Designing a minibinder against a Chloroflexota response regulator

The target was a response regulator from a Chloroflexota bacterium, possibly a single domain of it.

Target sequence: MPTKKAFVVDDNRNSAEVLSKMLMMLDIEPLICLGPREAIQRLSGDLPDVILLDVNMPGISGLEVVRYIRRDPRIANLPVIIVSSDAQTIEVANAISAGANVFLPKPVNFENLELALKDALAP

Starting binder sequence: MSEEERRELEELREALEETLSKRARRFNLELESLDVRLKPNGIISVVARFRARDDLSELEELRKYMNPEKEGNSVTIRMRLIESSQ

The predicted pose of the binder on its target:
């Protein structure tokens, strides 16, 4: 069975690395994007099976990346997991309105990451 | 489901309904229904259905944001919320 791939988008390298190590334990190959512009650039190439997006990034928010994905017919169906330290209702509403598939609050633990991935990758 | 979990779920549903209704009205849309459920696996399912008040141009703009399932003059969007604890 081919290895699943994930983009991990977070401007904080340490946070991205922790998440990436958990993904590898789940047999998912991570690619770290240290910001939304790098993520958008890489989406013009080989696509992942899922993208994990931190919401709070300088300049362009993770939700704007979701909107970018949904507007491009080539990638519009890419599964998106929003990762956020703010689980208040306005943030949840913003995520669903932008077209995110899963909202995963921080701190991310292994069990919750596994649940999010199973849901996002489900046929 | 514990009483605390039930109360938290209803609080979430009420807050989402208010927030999504306000957003929908800004785009000349109406929130037609909102279903918020705790699934057996611990995931919260959120399903919102919106209806265009005028022409389909508002739905086309919404489609650009969400890639939703469109049925006539309404769209349905879905998201799963993972609980942070308990």
């Amino acid at each position: 069975m081919p290895t699943k791939k994930a983009f991990v988008v977070d401007d904080n390298r340490n946070s991205a690395e922790v998440l990436s190590k958990m993904l590898m334990m789940l047999d998912i190959e991570p690619l770290i994007c240290l910001g939304p512009r790098e993520a958008i650039q890489r989406l013009s190439g080989d696509l992942p099976d899922v993208i994990l997006l931190d919401v709070n990034m300088p300049g362009i928010s993770g939700l704007e990346v979701v909107r970018y994905i949904r507007r491009d017919p080539r990638i519009a169906n890419l599964p998106v997991i929003i990762v956020s330290s703010d689980a208040q209702t306005i943030e949840v509403a913003n995520a669903i309105s932008a077209g995110a598939n899963v909202f995963l609050p921080k701190p991310v633990n292994f069990e919750n990451l596994e649940l999010a991935l199973k849901d996002a990758l489900a046929p | 489901m514990s009483e605390e979990e039930r109360r938290e779920l209803e609080e979430l549903r009420e807050a989402l309904e208010e927030t999504l209704s306000k957003r929908a009205r800004r785009f000349n849309l109406e929130l037609e229904s909102l279903d918020v459920r705790l699934k057996p696996n611990g995931i919260i399912s959120v399903v919102a259905r919106f209806r265009a008040r005028d022409d389909l141009s508002e739905l086309e703009e919404l489609r650009k944001y969400m890639n939703p399932e469109k049925e006539g003059n309404s769209v349905t969007i879905r998201m799963r919320l993972i609980e942070s604890s308990q």

All structures and binding outcomes here were computed, and none was measured.

Candidate 1. With isoleucine 43 changed to leucine and arginine 80 to lysine, the binder was predicted to bind the target far less readily. On the binder's fourth strand, Arg80 had made backbone hydrogen bonds with target Asn101 and Phe103 and a salt bridge with Asp119. Ile43, on its second strand, had only grazed target Leu115. No reliable complex emerged, leaving the effect of these conservative changes unexplained. The starting binder remained the working design.

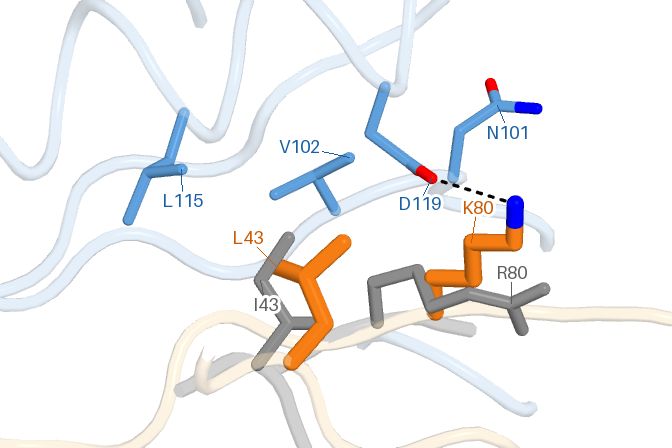
Arginine 80 to lysine and isoleucine 43 to leucine with target Asn101, Leu115 and Asp119, showing old side chains in gray, new ones in orange and target residues in blue. Dashes in these pictures mark polar contacts in a single prediction; only those that persist from model to model count as bonds in the text.

Candidate 2. The binder carrying methionine 66 to leucine and leucine 81 to tyrosine was expected to bind far less avidly than the working design. Met66, in its second helix, had rested on target Gly99, and Leu81 had filled a hydrophobic site at target Val92 and Phi103's position in the sheet. The model could not place the altered binder with confidence, and both changes were dropped.

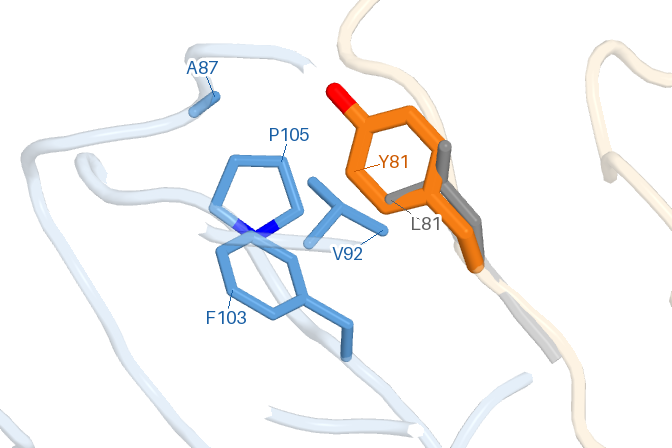
Leucine 81 to tyrosine with target Val92, Phe103 and Pro105.

Candidate 3. Leucine 16 to glycine, arginine 63 to serine, methionine 79 to leucine and glutamate 83 to lysine together seemed unfavorable to predicted binding. In the binder's first helix, Leu16 had covered target Val92 and Ala93, whereas glycine scarcely reached Ala93. On the fourth strand, Leu79 kept methionine's contacts with target Ile96, Ala100 and Asn101 but lost Ala95, Val102 and Phe103. Binder Ile77 also left Ile96. Position 63 had no steady contact, and position 83 kept its backbone hydrogen bond to target Asn112. Thinner hydrophobic packing may explain the decline, and the set was discarded.

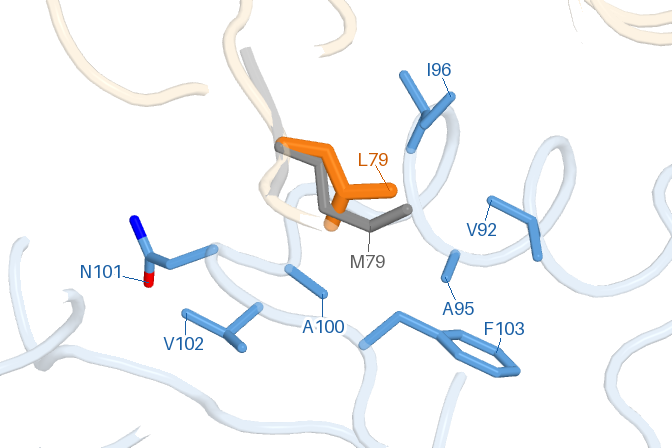
Methionine 79 to leucine with target Ala95, Ile96, Ala100, Asn101, Val102 and Phe103.

Candidate 4. Modeling suggested that, upon changing leucine 12 to phenylalanine, arginine 23 to proline, tyrosine 65 to glutamine and isoleucine 82 to leucine, the binder lost much of its affinity. Its Leu12 had brushed target Thr89, Arg23 had hydrogen-bonded to Asn94 and Ser97, and Tyr65 had leaned on Arg71. Binder Ile82 had joined the strand pairing at target Phe103 while touching Val102, Leu104, Asn112 and Ala116. Proline could have distorted the first helix, but without a dependable structure the cause stayed open. Nothing was kept.

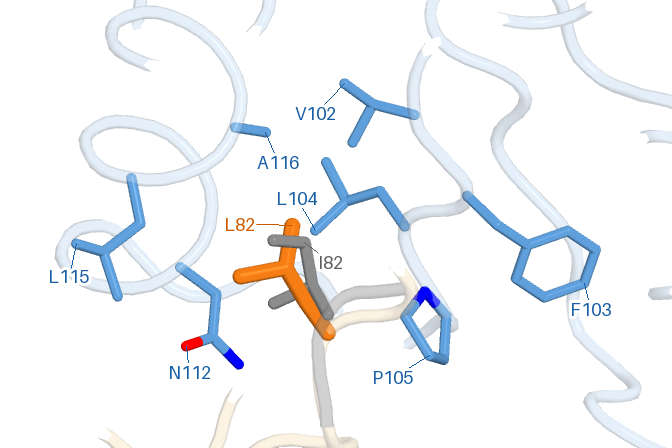
Isoleucine 82 to leucine with target Val102, Leu104, Asn112 and Ala116.

Candidate 5. For methionine 79 to alanine and leucine 81 to tyrosine, the predicted binding outlook was positive. Binder Ala79 retained only target Ile96, while Tyr81 kept Val92 and Phe103 and added Pro105. Along the binder's first helix, Leu16 switched from target Val92 to Ile96, Thr19 traded packing on Ala93 for a hydrogen bond to Ser97, and Arg23 bonded to the Ser97 backbone. Binder Ile77 lost Ile96. Tyrosine had fared badly in candidate 2, so the smaller neighbor at 79 may have let the binder settle with the ring in place. This became the working design.

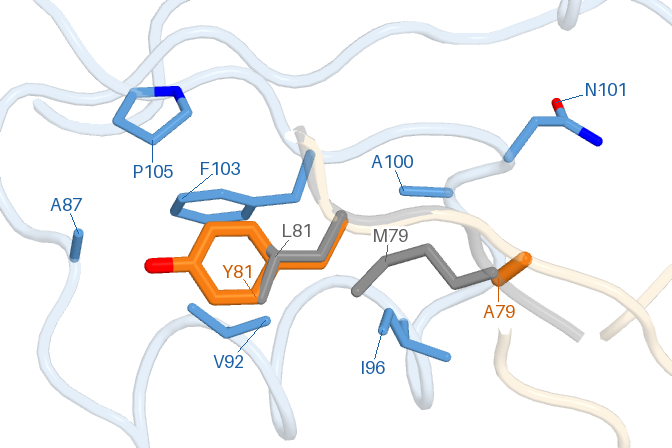
Methionine 79 to alanine and leucine 81 to tyrosine with target Val92, Ile96, Phe103 and Pro105.

Candidate 6. With arginine 23 changed to glutamine and lysine 64 to glutamate, the binder was predicted to bind less readily. Its Gln23 kept the hydrogen bond to the backbone of target Ser97 and removed a like-charge approach to target Arg67, but no longer packed against Ser97. In the binder's second helix, Glu64 lost the backbone hydrogen bond that lysine had made with target Arg71. These losses perhaps outweighed the electrostatic relief, and neither change was retained.

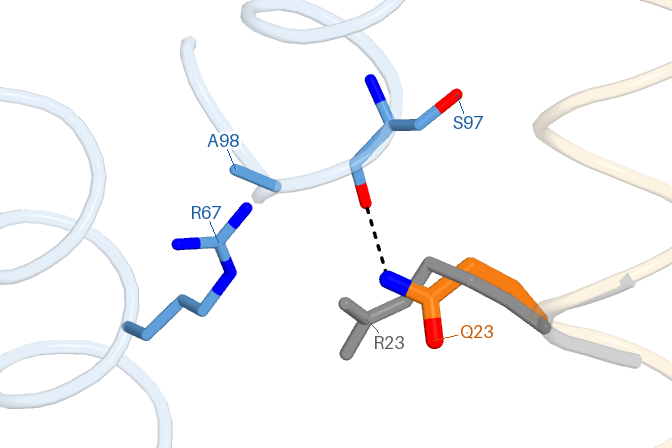
Arginine 23 to glutamine with target Arg67, Ser97 and Ala98.

Candidate 7. The binder carrying glutamate 11 to leucine, arginine 23 to tyrosine, tyrosine 65 to glutamine and methionine 66 to glutamate was expected to bind far less avidly. Its Arg23 had engaged target Ser97 and its Tyr65 target Arg71, while Glu11 had only skimmed Thr89, and Met66 Arg70 and Ser97. The prediction gave no trustworthy arrangement from which to single out a cause, and the working design stood.

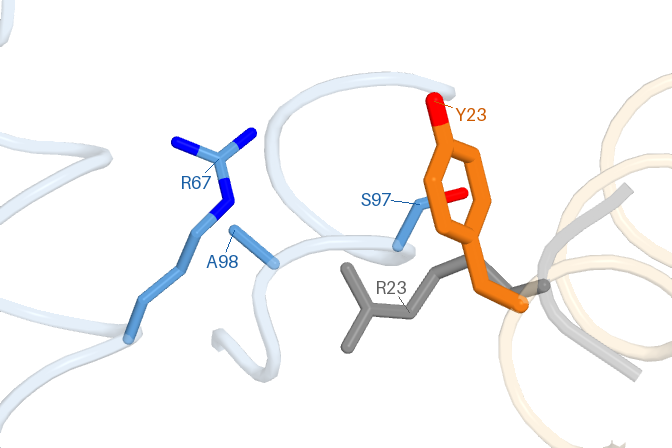
Arginine 23 to tyrosine with target Arg67, Ser97 and Ala98.

Candidate 8. Leucine 20 to tyrosine, alanine 79 to glutamate, tyrosine 81 to phenylalanine and serine 85 to alanine together seemed highly unfavorable to predicted binding. Binder Leu20 had lain against target Ser97, Ala79 against Ile96, and Tyr81 against Val92, Phe103 and Pro105, with Ser85 just reaching Asn112. Burying a charge beside Ile96 would plausibly be costly, although no confident complex was available to show it. All four were dropped.

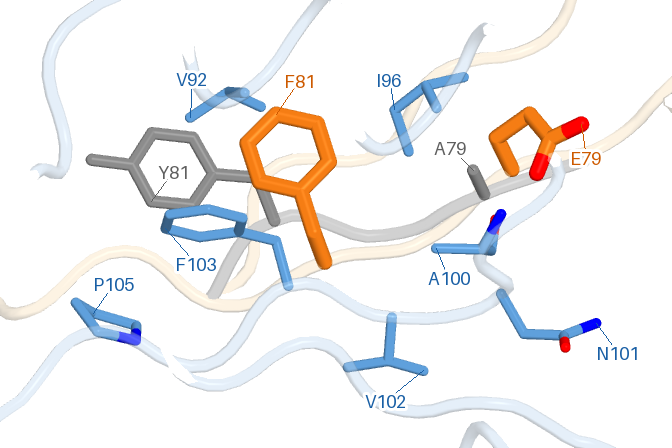
Tyrosine 81 to phenylalanine and alanine 79 to glutamate with target Val92, Ile96, Phe103 and Pro105.

Candidate 9. Modeling suggested that, upon changing alanine 79 to isoleucine and tyrosine 81 to asparagine, the binder suffered a large loss of affinity. This put a branched side chain where alanine had met target Ile96, and a small polar one where the ring had covered Val92, Phe103 and Pro105. Crowding, lost hydrophobic contact or both could have been responsible, but the binder's placement was too uncertain to tell. The pair was discarded.

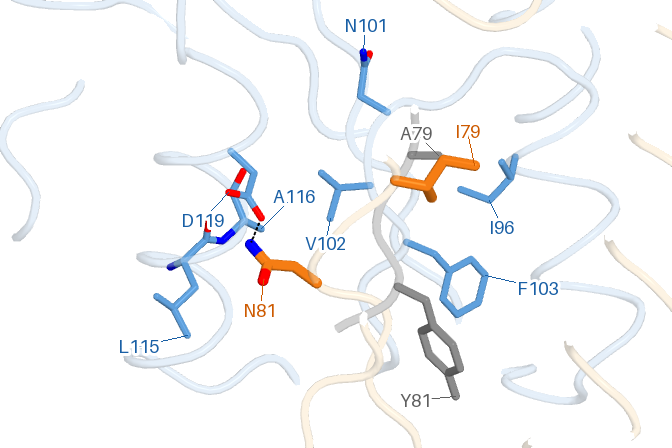
Tyrosine 81 to asparagine and alanine 79 to isoleucine with target Ile96, Val102 and Phe103.

Candidate 10. For asparagine 67 to proline, serine 74 to isoleucine and serine 85 to proline, the predicted binding outlook was negative. In a binder loop, Pro67 kept asparagine's contact with target Asn77 and added Arg70. Position 74 stayed off the interface, and Pro85 lost a faint contact with target Asn112. The contacts did little to explain the decline, though two prolines may have constrained the loops awkwardly. None was carried forward.

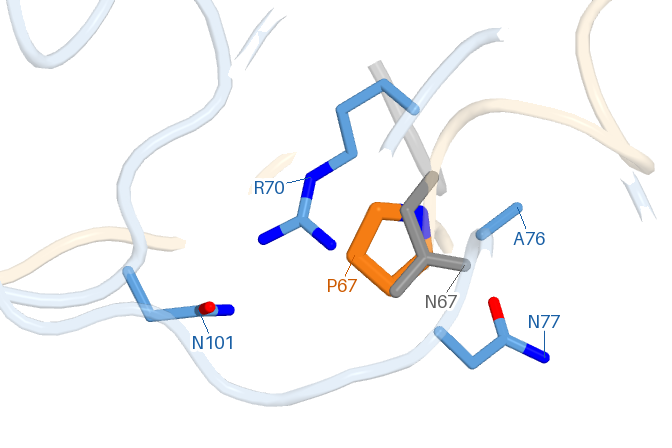
Asparagine 67 to proline with target Arg70, Ala76 and Asn77.

Candidate 11. With lysine 64 changed to tyrosine and isoleucine 82 to valine, the binder was predicted to bind far less readily. Its Lys64 had made a backbone hydrogen bond with target Arg71, and its Ile82 had nestled among target Val102, Leu104, Asn112, Leu115 and Ala116. Valine, one carbon shorter, may have underfilled that pocket, but no reliable complex was obtained and the change was not tested alone. Both were dropped.

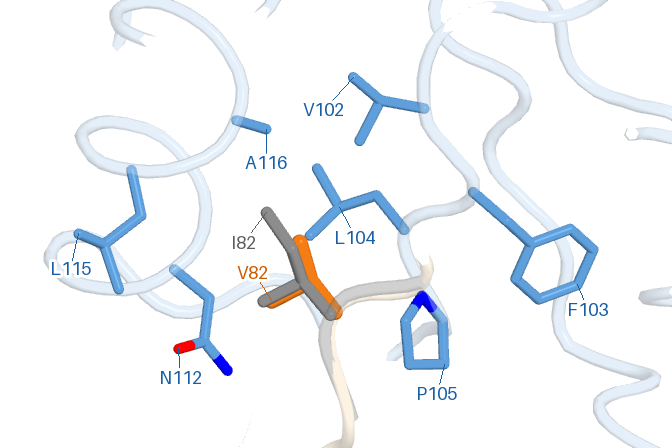
Isoleucine 82 to valine with target Val102, Leu104, Asn112, Leu115 and Ala116.

Candidate 12. The binder carrying glutamate 11 to leucine, leucine 16 to lysine and isoleucine 82 to leucine was expected to bind far less avidly. Its Glu11 had been marginal at target Thr89, but Leu16 had covered Ala93 and Ile96, a nonpolar patch that probably suits lysine poorly. As with the earlier replacements of binder Ile82, the model found no convincing complex. That hinted at a shape-selective pocket, although other changes always came along. The working design stood.

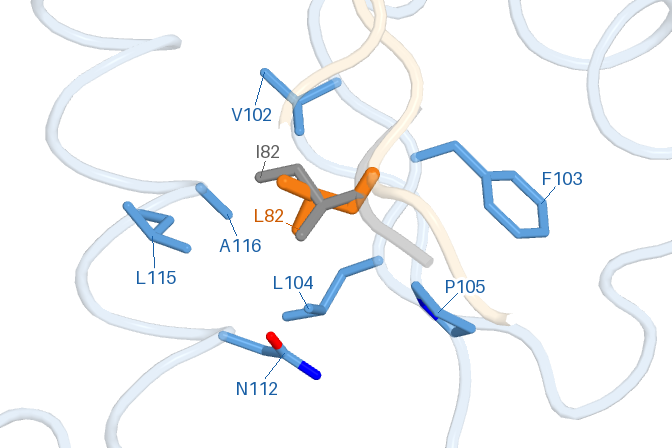
Isoleucine 82 to leucine with target Val102, Leu104, Leu115 and Ala116.

Candidate 13. Glutamate 83 to arginine and serine 84 to asparagine together seemed highly favorable to predicted binding. Both old residues, in the binder's tail, had only brushed target Pro105 and Asn112. Arg83 still merely grazed Asn112, but Asn84 packed against Pro105 and hydrogen-bonded to Asn112. The longer side chain at 84 may have secured the end of the paired strand, although the charge reversal at 83 could also have mattered. Both entered the working design.

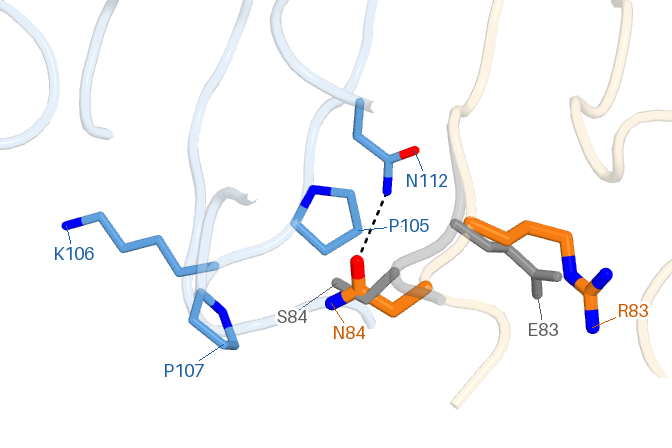
Serine 84 to asparagine and glutamate 83 to arginine with target Pro105 and Asn112.

Candidate 14. Modeling suggested that, upon changing aspartate 54 to glutamate and arginine 80 to lysine, the binder retained about the same affinity. Its loop position 54 had no steady contact either way. Lys80 preserved the backbone bonds to target Asn101 and Phe103 and the salt bridge to Asp119, suggesting that either positive side chain could serve here. Elsewhere, binder Arg83 gained a backbone hydrogen bond to target Asn112, and Tyr65 left Arg70. The changes were not kept.

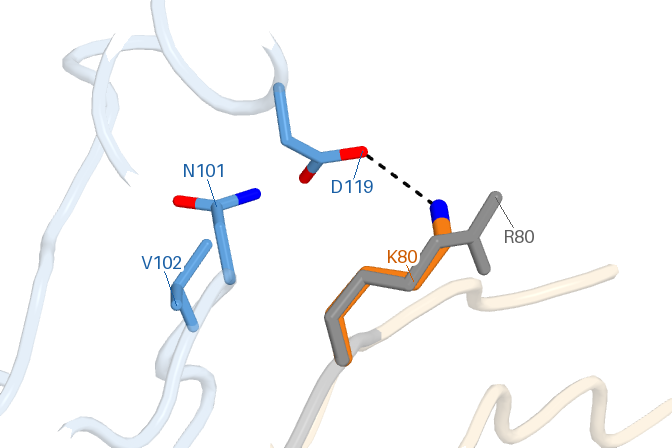
Arginine 80 to lysine with target Asn101, Val102 and Asp119.

Candidate 15. For threonine 19 to leucine, leucine 20 to phenylalanine and arginine 23 to histidine, the predicted binding outlook was positive. In the binder's first helix, Leu19 exchanged a hydrogen bond to target Ser97 for packing on Ala93 and Ser97, and Phe20 kept leucine's contact with Ser97. His23 bonded to both the backbone and side chain of Ser97, without arginine's like-charge approach to target Arg67. Binder Glu11 also settled against target Thr89, while Tyr65 left Arg70. Fuller coverage of the target helix and less repulsion plausibly helped, and all three changes were adopted.

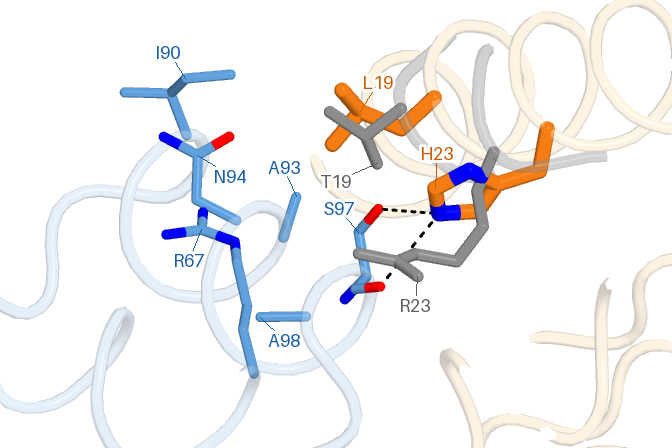
Threonine 19 to leucine and arginine 23 to histidine with target Arg67, Ala93 and Ser97.

Candidate 16. With tyrosine 65 changed to glutamate, methionine 66 to leucine, asparagine 73 to aspartate and isoleucine 77 to phenylalanine, the binder was predicted to bind more readily. Its Glu65 replaced glancing contacts with a salt bridge to target Arg71. Binder Phe77 reached target Ile96 and Gly99, where isoleucine had made no steady contact, and Leu66 kept Ser97 but released Gly99. Position 73 stayed off the interface. Binder Asn67 gained hydrogen bonds to target Asn77 and the Ala76 backbone, while His23 lost its bond to the Ser97 side chain. Charge pairing and added packing may both have contributed, and all four joined the working design.

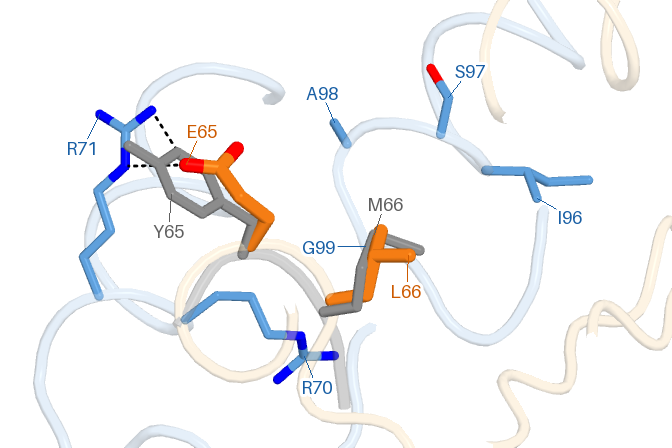
Methionine 66 to leucine and tyrosine 65 to glutamate with target Arg71, Ser97 and Gly99.

Candidate 17. The binder carrying isoleucine 43 to leucine and asparagine 84 to leucine was expected to bind about as avidly as the working design. Its Leu43 still met target Leu115 and its Leu84 still met Pro105, though Glu11 lost Thr89. Asn84 had by then no longer shown its hydrogen bond to target Asn112, so packing may have been what counted there. Neither change was kept. Both changes from candidate 1 had now been tolerated separately, suggesting that their effect depended on the rest of the binder.

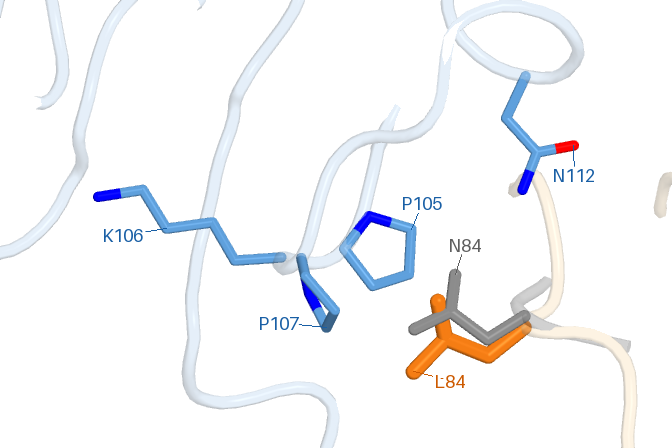
Asparagine 84 to leucine with target Pro105 and Asn112.

The best design overall was candidate 16, which also carried the changes from candidates 5, 13 and 15. Its interface was modeled with confidence, and it was predicted to bind far better than the starting binder.

Final binder sequence: MSEEERRELEELREALEELFSKHARRFNLELESLDVRLKPNGIISVVARFRARDDLSELEELRKELNPEKEGDSVTFRARYIRNSQ

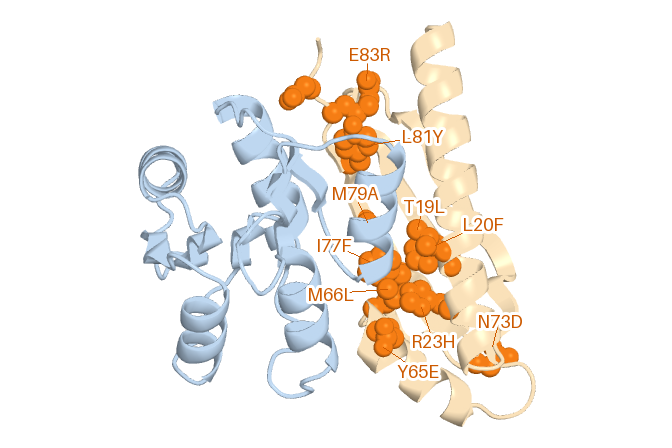
The final complex, with the target in pale blue, the binder in pale orange and side chains that differ from the start as orange spheres.

For this target, the predictions favored a binder strand paired with the backbone of target Asn101 and Phe103. Along that strand they favored a small residue at 79 beside target Ile96, a positive charge at 80 for Asp119, tyrosine at 81 over Val92, Phe103 and Pro105, and isoleucine at 82 in the pocket around Leu104. Just beyond it, they favored arginine at 83 together with a side chain at 84 long enough to reach target Pro105.

Against the target helix from Thr89 to Ser97, the predictions favored hydrophobic residues at binder positions 12, 16, 19, 20, 46, 66 and 77, with histidine at 23 bonding to the Ser97 backbone. At the edge, they favored glutamate at 65 for target Arg71 and asparagine at 67 for Ala76 and Asn77. They disfavored designs with glycine or lysine at 16, branched or charged residues at 79, asparagine at 81, replacements at 64 or 82, or added prolines. Every change was tried in company, so these preferences remain inferences from combinations.